User: How can an antibody grip a surface where greasy side chains lie among acids and lysines? That is the problem posed by the exposed strands and neighbouring helix of this bacterial TusA-related sulfurtransferase.

Target: MAIHYLDMLGEICPHPLHMAQAKMDKLKSGDVLVIESDFSRSVRNLLAWADKQGYKFDVEEVEKGIWQVKITKC

Starting Fv: VH: QVQLQETGGGLVQPGGSMKISCVTSGFTYKNRPMSWVRQSPGKGLEWVAEIIKFISLITTYYAPSVKGRFTVSRDDSQNMVYLQMNNLRAEDTGIYYCAQKLSFKGGMEYWGQGTTVTVSS VL: DIVLTQTPLTLPVSPGQRATISCRASQSLDDFGYIYLNWYQQKPGQPPKLLVHAASKLASGVPARFSGSGSGTDFTLTIHPVEPEDFATYYCQQTTDYPLTFGGGTKLEIK

The predicted pose of the binder on its target:
Amino acid sequence: MAIHYLDMLGEICPHPLHMAQAKMDKLKSGDVLVIESDFSRSVRNLLAWADKQGYKFDVEEVEKGIWQVKITKC
Amino acid sequence: QVQLQETGGGLVQPGGSMKISCVTSGFTYKNRPMSWVRQSPGKGLEWVAEIIKFISLITTYYAPSVKGRFTVSRDDSQNMVYLQMNNLRAEDTGIYYCAQKLSFKGGMEYWGQGTTVTVSS
Amino acid sequence: DIVLTQTPLTLPVSPGQRATISCRASQSLDDFGYIYLNWYQQKPGQPPKLLVHAASKLASGVPARFSGSGSGTDFTLTIHPVEPEDFATYYCQQTTDYPLTFGGGTKLEIK
Repeated sequence: MAIHYLDMLGEICPHPLHMAQAKMDKLKSGDVLVIESDFSRSVRNLLAWADKQGYKFDVEEVEKGIWQVKITKC
Repeated sequence: QVQLQETGGGLVQPGGSMKISCVTSGFTYKNRPMSWVRQSPGKGLEWVAEIIKFISLITTYYAPSVKGRFTVSRDDSQNMVYLQMNNLRAEDTGIYYCAQKLSFKGGMEYWGQGTTVTVSS
Repeated sequence: DIVLTQTPLTLPVSPGQRATISCRASQSLDDFGYIYLNWYQQKPGQPPKLLVHAASKLASGVPARFSGSGSGTDFTLTIHPVEPEDFATYYCQQTTDYPLTFGGGTKLEIK
């Protein structure tokens, strides 16, 4: 299991979703992508996409208006 | 307002051990990365170690020069970050700063004042 | 490991002039459209102070006379106009990949 990070602070749709998807496509099964975002719509879109792919995910608001999203490639 | 303060530095012989600490205050979220960075007159700034907590994971990373000898840890109940340094060498001498990053890959926005570690015979 | 090479090592300038400091990375710092290159200022007896993150974004409270630019492997910090309080040592840092690494520093000196 390798852990990869992506900072999306200050980014708005659709660029963040495309970058997250591209990075996930390069990961191996069992790898983890951790994403930080300050735009709730991007977070919702990322989670919806991850769910559609069958990836496992967790999310936490770590500061007001800042989310961390953990996506596991399976 | 975030404030950081290092403590625990001093004189130690080569091969010895020392634990230094970083007290954090004004830190409202426990998931921001915390790093140790050292500085010596001959080497400039050198990143040493980092500890990240996110969701259900705690991960640590080390510079090659210290891996296997140093251990970074945290105690969120006391707002403390620690650096346990074993098998110390002369080249470990320097000022040790703790720093909080903006984000996982962000710059180090908050720094302590540093604590001096001197490894000398 | 990503090596950062700063030039020049020492940069003499007069107040009011432009200072340009270079940082070259041994490999690209681009991570899927994001660039994780930071700049710090350090004065004697003080910890480093973050000036620029993400290659070009000013940290909170940093004057507009500071600017960062660059992509790939070539980055610059520009100070224009240089003020007396700007005489200090400047470091670049990459946070793209572990181990995190700093440049060797550039000392901005009064000419």

Model: It has to cover the nonpolar parts while giving nearby charges suitable partners. All structures and outcomes here are computed, with no experimental test behind them. Numbering runs sequentially along each chain; residues marked heavy or light, and all mutated ones, are the antibody's, and their partners are the target's.

User: The first round is heavy F27->E + F54->I with light D31->E + Y34->K. F27 has no lasting contact, F54 touches I3, Y5 and V34, D31 pairs with K23, and Y34 lies against L6, M8, E11 and M19. What happens?

Model: The combination is predicted to be greatly beneficial and becomes the running best. Light K34 forms a salt bridge with E11 and a hydrogen bond to the L9 backbone. Light E31 keeps K23, heavy I54 keeps Y5 and V34, and heavy E27 still has no steady partner. The new charge pair plausibly helps, though no mutation is isolated.

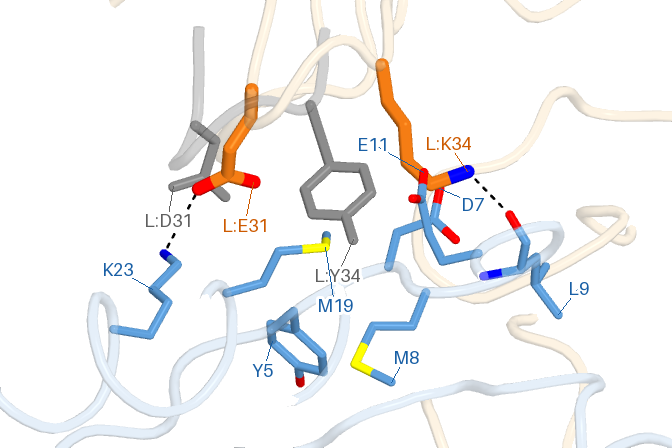
Light Y34->K + D31->E near target D7, L9, E11 and K23, with old side chains gray, new ones orange and target residues blue. Here and below, any dashes link polar atoms that lie close in one sampled model; a bond that most other predictions lack is treated as absent in the text.

User: What about heavy I54->F with light K34->N, replacing the residues on Y5 and V34 and on E11?

Model: That is expected to be a much weaker binder. Light N34 bonds to the D7 backbone but leaves E11, while heavy F54 trades Y5 for Q68. Either loss could matter.

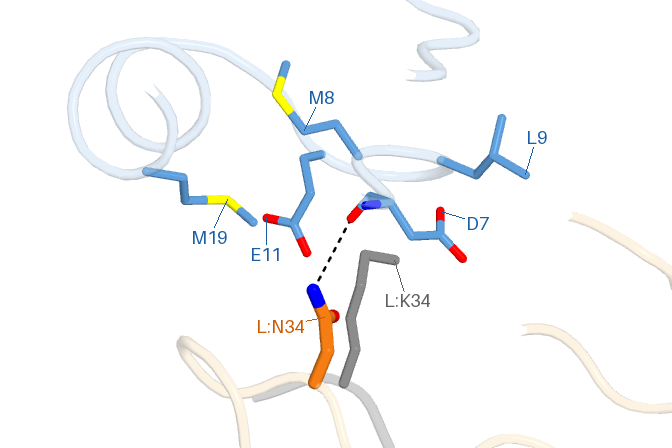
Light K34->N beside target D7, L9 and E11.

User: Next is heavy I54->F + I55->G + F104->Y + K105->P. I54 covers Y5 and V34, I55 spans D58 to E60 and Q68, F104 rests on Y5, V34 and E36, and K105 grazes Y5.

Model: The set is predicted to be very harmful. No reliable binding arrangement emerges, so contacts cannot explain it, although glycine and proline could both reshape their loops.

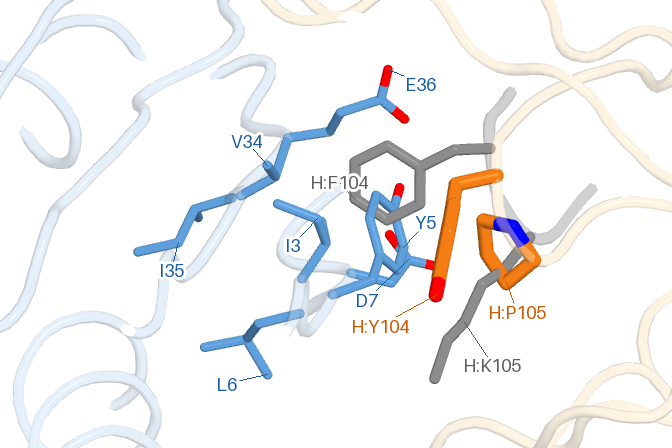
Heavy F104->Y + K105->P near target Y5, V34 and E36.

User: And heavy N31->P + F104->R? N31 touches V62, and F104 also bonds to E36 through its backbone.

Model: It is far inferior by the score, and its placement is uncertain. Arginine may suit the nonpolar patch poorly, but the proline could also be responsible.

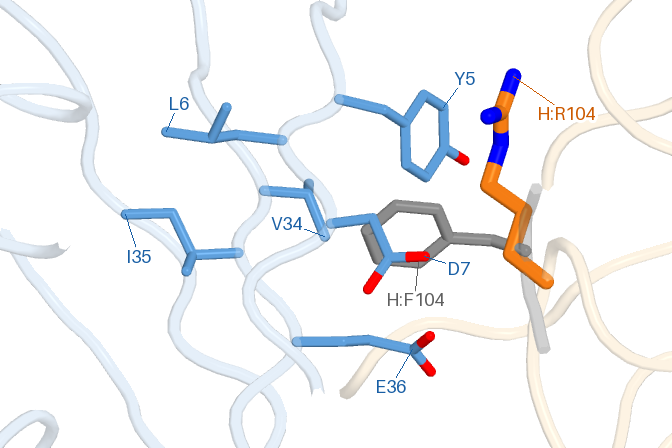
Heavy F104->R near target Y5, V34 and E36.

User: How does heavy N31->S with light F32->W fare? N31 sits on V62, and F32 on L6, M19, A22 and K23.

Model: Weaker binding is expected. Heavy S31 keeps V62 and adds a backbone bond to Q68, but light W32 retains only M19 and A22. The larger ring may fit the helix less well.

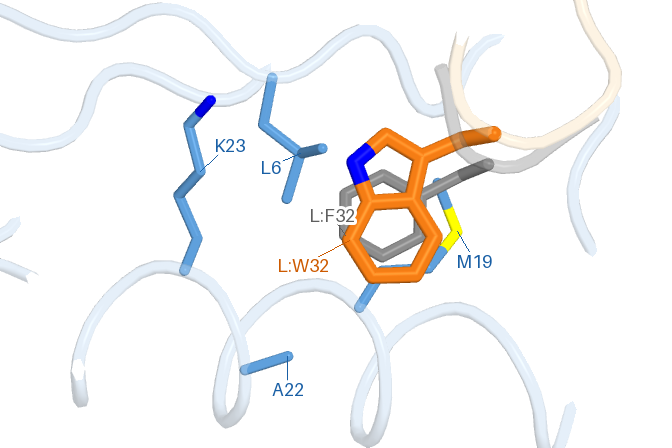
Light F32->W beside target L6, M19, A22 and K23.

User: Now heavy L57->R + T59->A. Both touch I3, and T59 hydrogen-bonds to Y5.

Model: This pair is predicted to be helpful and is carried forward. R57 lies against M1, A59 only skims I3 and Y5, and heavy N31 gains a hydrogen bond to E63. The threonine's bond appears dispensable, but the source of the gain is unclear.

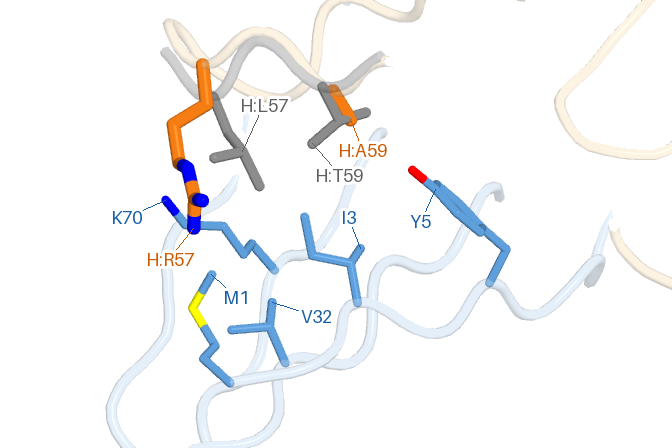
Heavy L57->R + T59->A near target M1, I3 and Y5.

User: Take heavy Y29->V + I55->F + R57->L + S103->R. Y29 touches E63, I55 covers D58 to E60, Q68 and K70, R57 meets M1, and S103 brushes L9 and E36.

Model: Together they are predicted to be strongly deleterious. R103 gains a salt bridge with E63, but F55 lacks the backbone bond I55 makes to Q68, and heavy I52 leaves Y5. The bulkier residues may displace the loops.

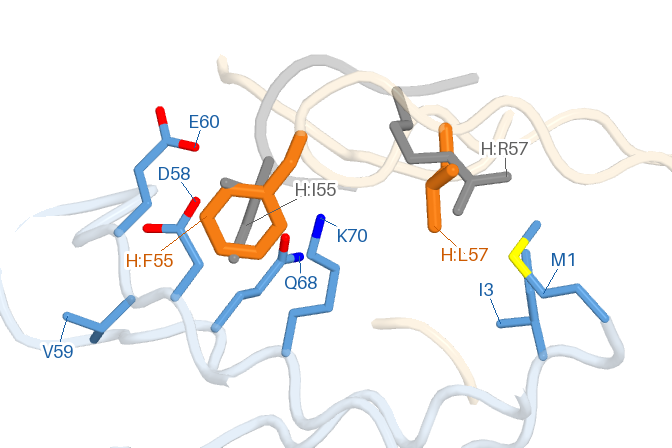
Heavy I55->F + R57->L near target M1, I3, E60 and Q68.

User: What of heavy N31->Y + I54->F + S56->N with light E31->D? N31 meets V62 and E63, I54 covers I3, Y5 and V34, S56 has no steady partner, and E31 pairs with K23.

Model: It is inferior by the score. Heavy Y31 bonds to E60 instead of E63, heavy F54 and N56 reach toward K70, and light D31 keeps K23. Light F32 loses L6 and light Y36 its bond to D7, which may outweigh the additions.

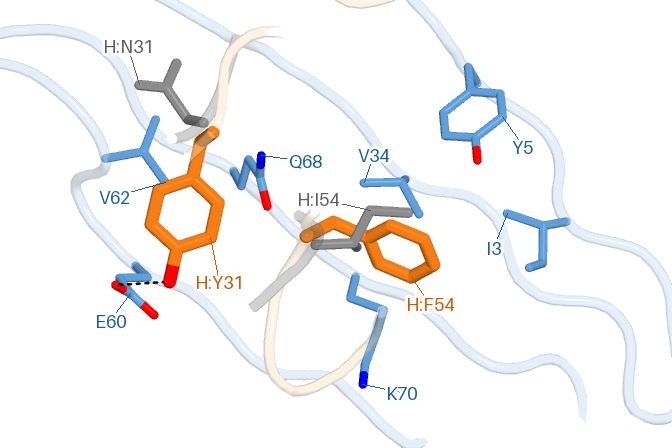
Heavy I54->F + N31->Y near target Y5, V34, E60 and V62.

User: And heavy R57->K alone, changing the residue on M1?

Model: The swap is predicted to be neutral, so the running best keeps arginine. K57 touches I3 instead, suggesting little preference between these two positive side chains.

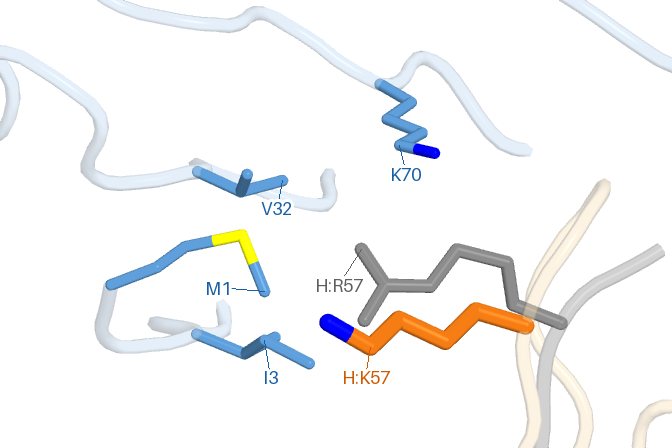
Heavy R57->K near target M1, I3 and K70.

User: Consider heavy S103->G + F104->P. S103 hardly meets L9 and E36, while F104 covers Y5, V34, E36 and Q68.

Model: A far weaker binder is expected, with no dependable model of the complex. Proline removes both the aromatic ring and the backbone NH, a plausible cost, though glycine may contribute.

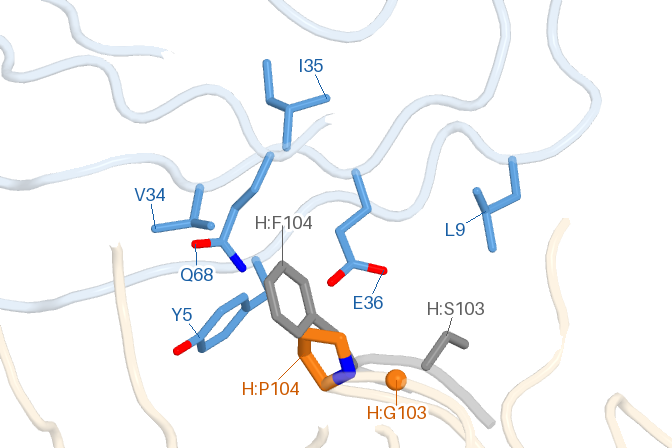
Heavy F104->P + S103->G near target Y5, L9, V34 and E36.

User: Then heavy Y29->W + N31->D? Both old residues touch E63, and N31 also meets V62.

Model: This is predicted to be very harmful. W29 stays on E63, but D31 loses it and sits near the acidic E60, so repulsion is one likely factor.

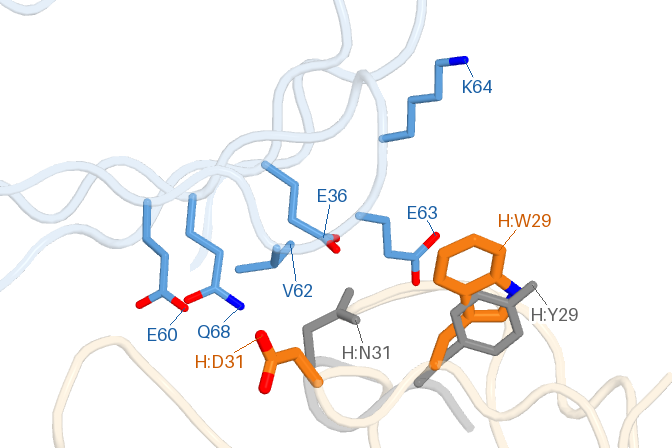
Heavy N31->D + Y29->W near target E60, V62 and E63.

User: What does heavy N31->K do to that position on V62 and E63?

Model: It is predicted to be deleterious. K31 forms a salt bridge with E60, yet its E63 bond disappears and heavy Y29 also leaves E63. Fit seems to matter more here than opposite charge.

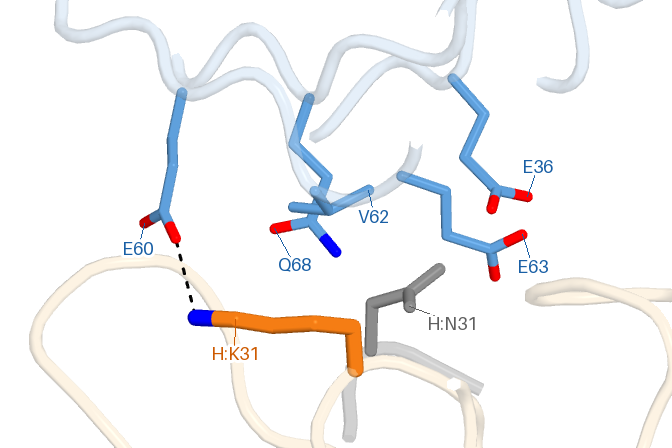
Heavy N31->K near target E60, V62 and E63.

User: Next come heavy R32->N + I55->Q + F104->V with light F32->V. R32 pairs with E63, I55 lies along D58 to E60, F104 covers Y5 and V34, and F32 touches L6, M19 and A22.

Model: The result is far inferior by the score, with no trustworthy placement. Removing a charge partner and so much nonpolar surface probably costs too much, but the effects cannot be separated.

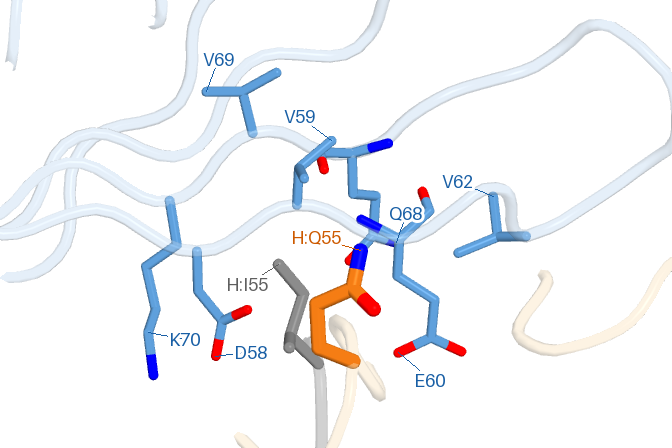
Heavy I55->Q, overlaid on the earlier design's pose, near target D58, E60 and Q68.

User: How about heavy S103->Y, where serine just grazes L9 and E36?

Model: That single mutation is predicted to be strongly harmful. Y103 rests on L9 while heavy I52 loses Y5. The same loss accompanies arginine here, suggesting that bulk disturbs the neighbouring fit.

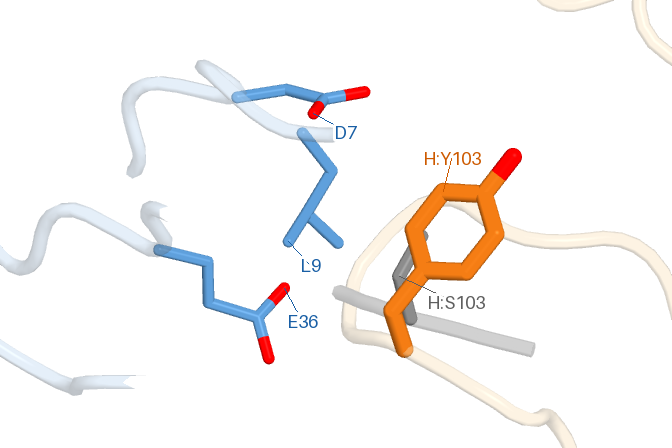
Heavy S103->Y near target D7, L9 and E36.

User: And heavy N31->V + I54->F + A59->T + F104->R? N31 meets V62 and E63, I54 and F104 share Y5 and V34, and A59 skims I3 and Y5.

Model: Much weaker binding is expected, and the model cannot place it reliably. Every variant replacing heavy F104 shares this fate, which implicates that residue, although it never changes alone.

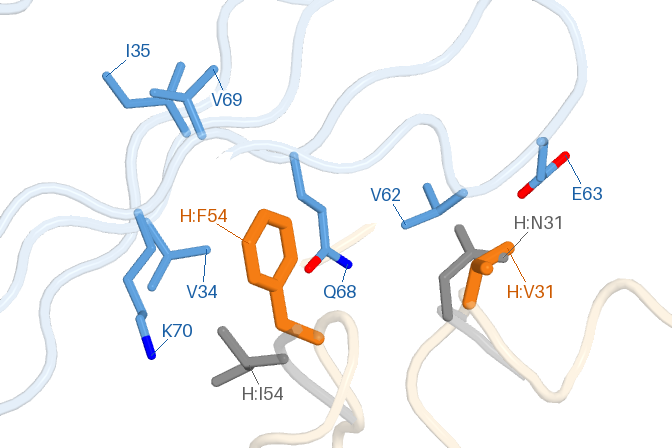
Heavy I54->F + N31->V, overlaid on the earlier design's pose, near target V34, V62 and E63.

User: What about heavy R57->D, reversing the charge of the residue on M1?

Model: It is predicted to be beneficial and becomes the running best. D57 forms a salt bridge with K70, which leucine, arginine and lysine cannot offer and which probably explains the gain. Heavy N31 also shifts its hydrogen bond from E63 to Q68.

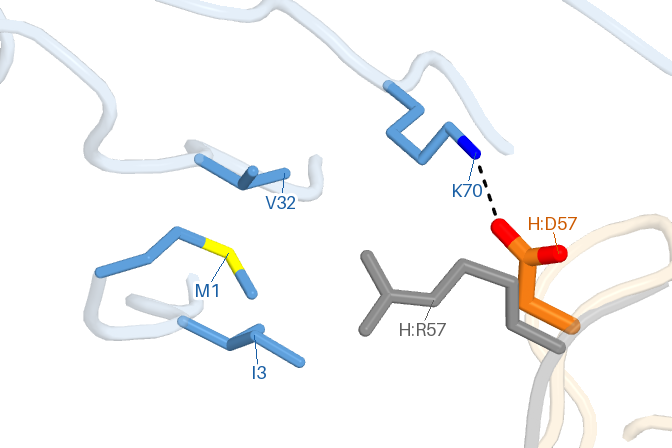
Heavy R57->D near target M1, I3 and K70.

User: Which design is best overall?

Model: That one, which is far superior to the start by the score and has a confidently modelled interface. It carries heavy F27->E + F54->I + L57->D + T59->A and light D31->E + Y34->K.

Final Fv: VH: QVQLQETGGGLVQPGGSMKISCVTSGETYKNRPMSWVRQSPGKGLEWVAEIIKIISDIATYYAPSVKGRFTVSRDDSQNMVYLQMNNLRAEDTGIYYCAQKLSFKGGMEYWGQGTTVTVSS VL: DIVLTQTPLTLPVSPGQRATISCRASQSLDEFGKIYLNWYQQKPGQPPKLLVHAASKLASGVPARFSGSGSGTDFTLTIHPVEPEDFATYYCQQTTDYPLTFGGGTKLEIK

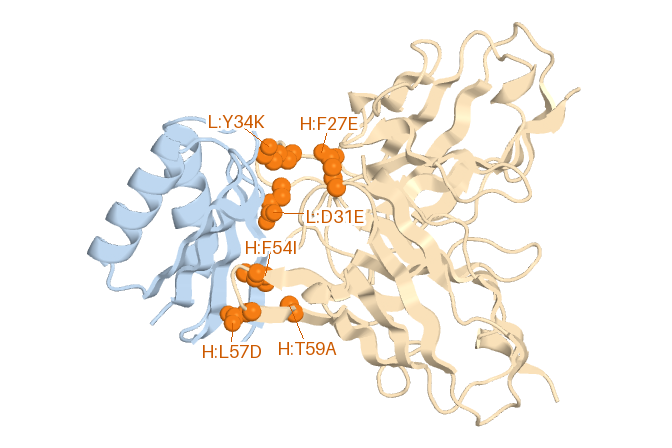
The whole final complex, with the target pale blue, the binder pale orange and side chains differing from the start as orange spheres.

User: So what does this target want from a binder?

Model: The predictions favor a nonpolar centre with well-placed charges around it. Heavy F104 and I54 cover target Y5 and V34, with heavy I52 and Y61 also on Y5. Heavy I55 lies along D58 to E60, light F32 covers M19 and A22, and light Y36 bonds to D7. At the rim, they favor acids at heavy 57 for K70 and light 31 for K23, and bases at light 34 for E11 and heavy 32 for E63. Support is most direct for heavy D57, since the others change only in groups.

They also favor a small residue at heavy 103 and a neutral asparagine at heavy 31. Avoid bulk at the former, charge at the latter and replacing heavy F104, and distrust a new salt bridge that displaces existing contacts.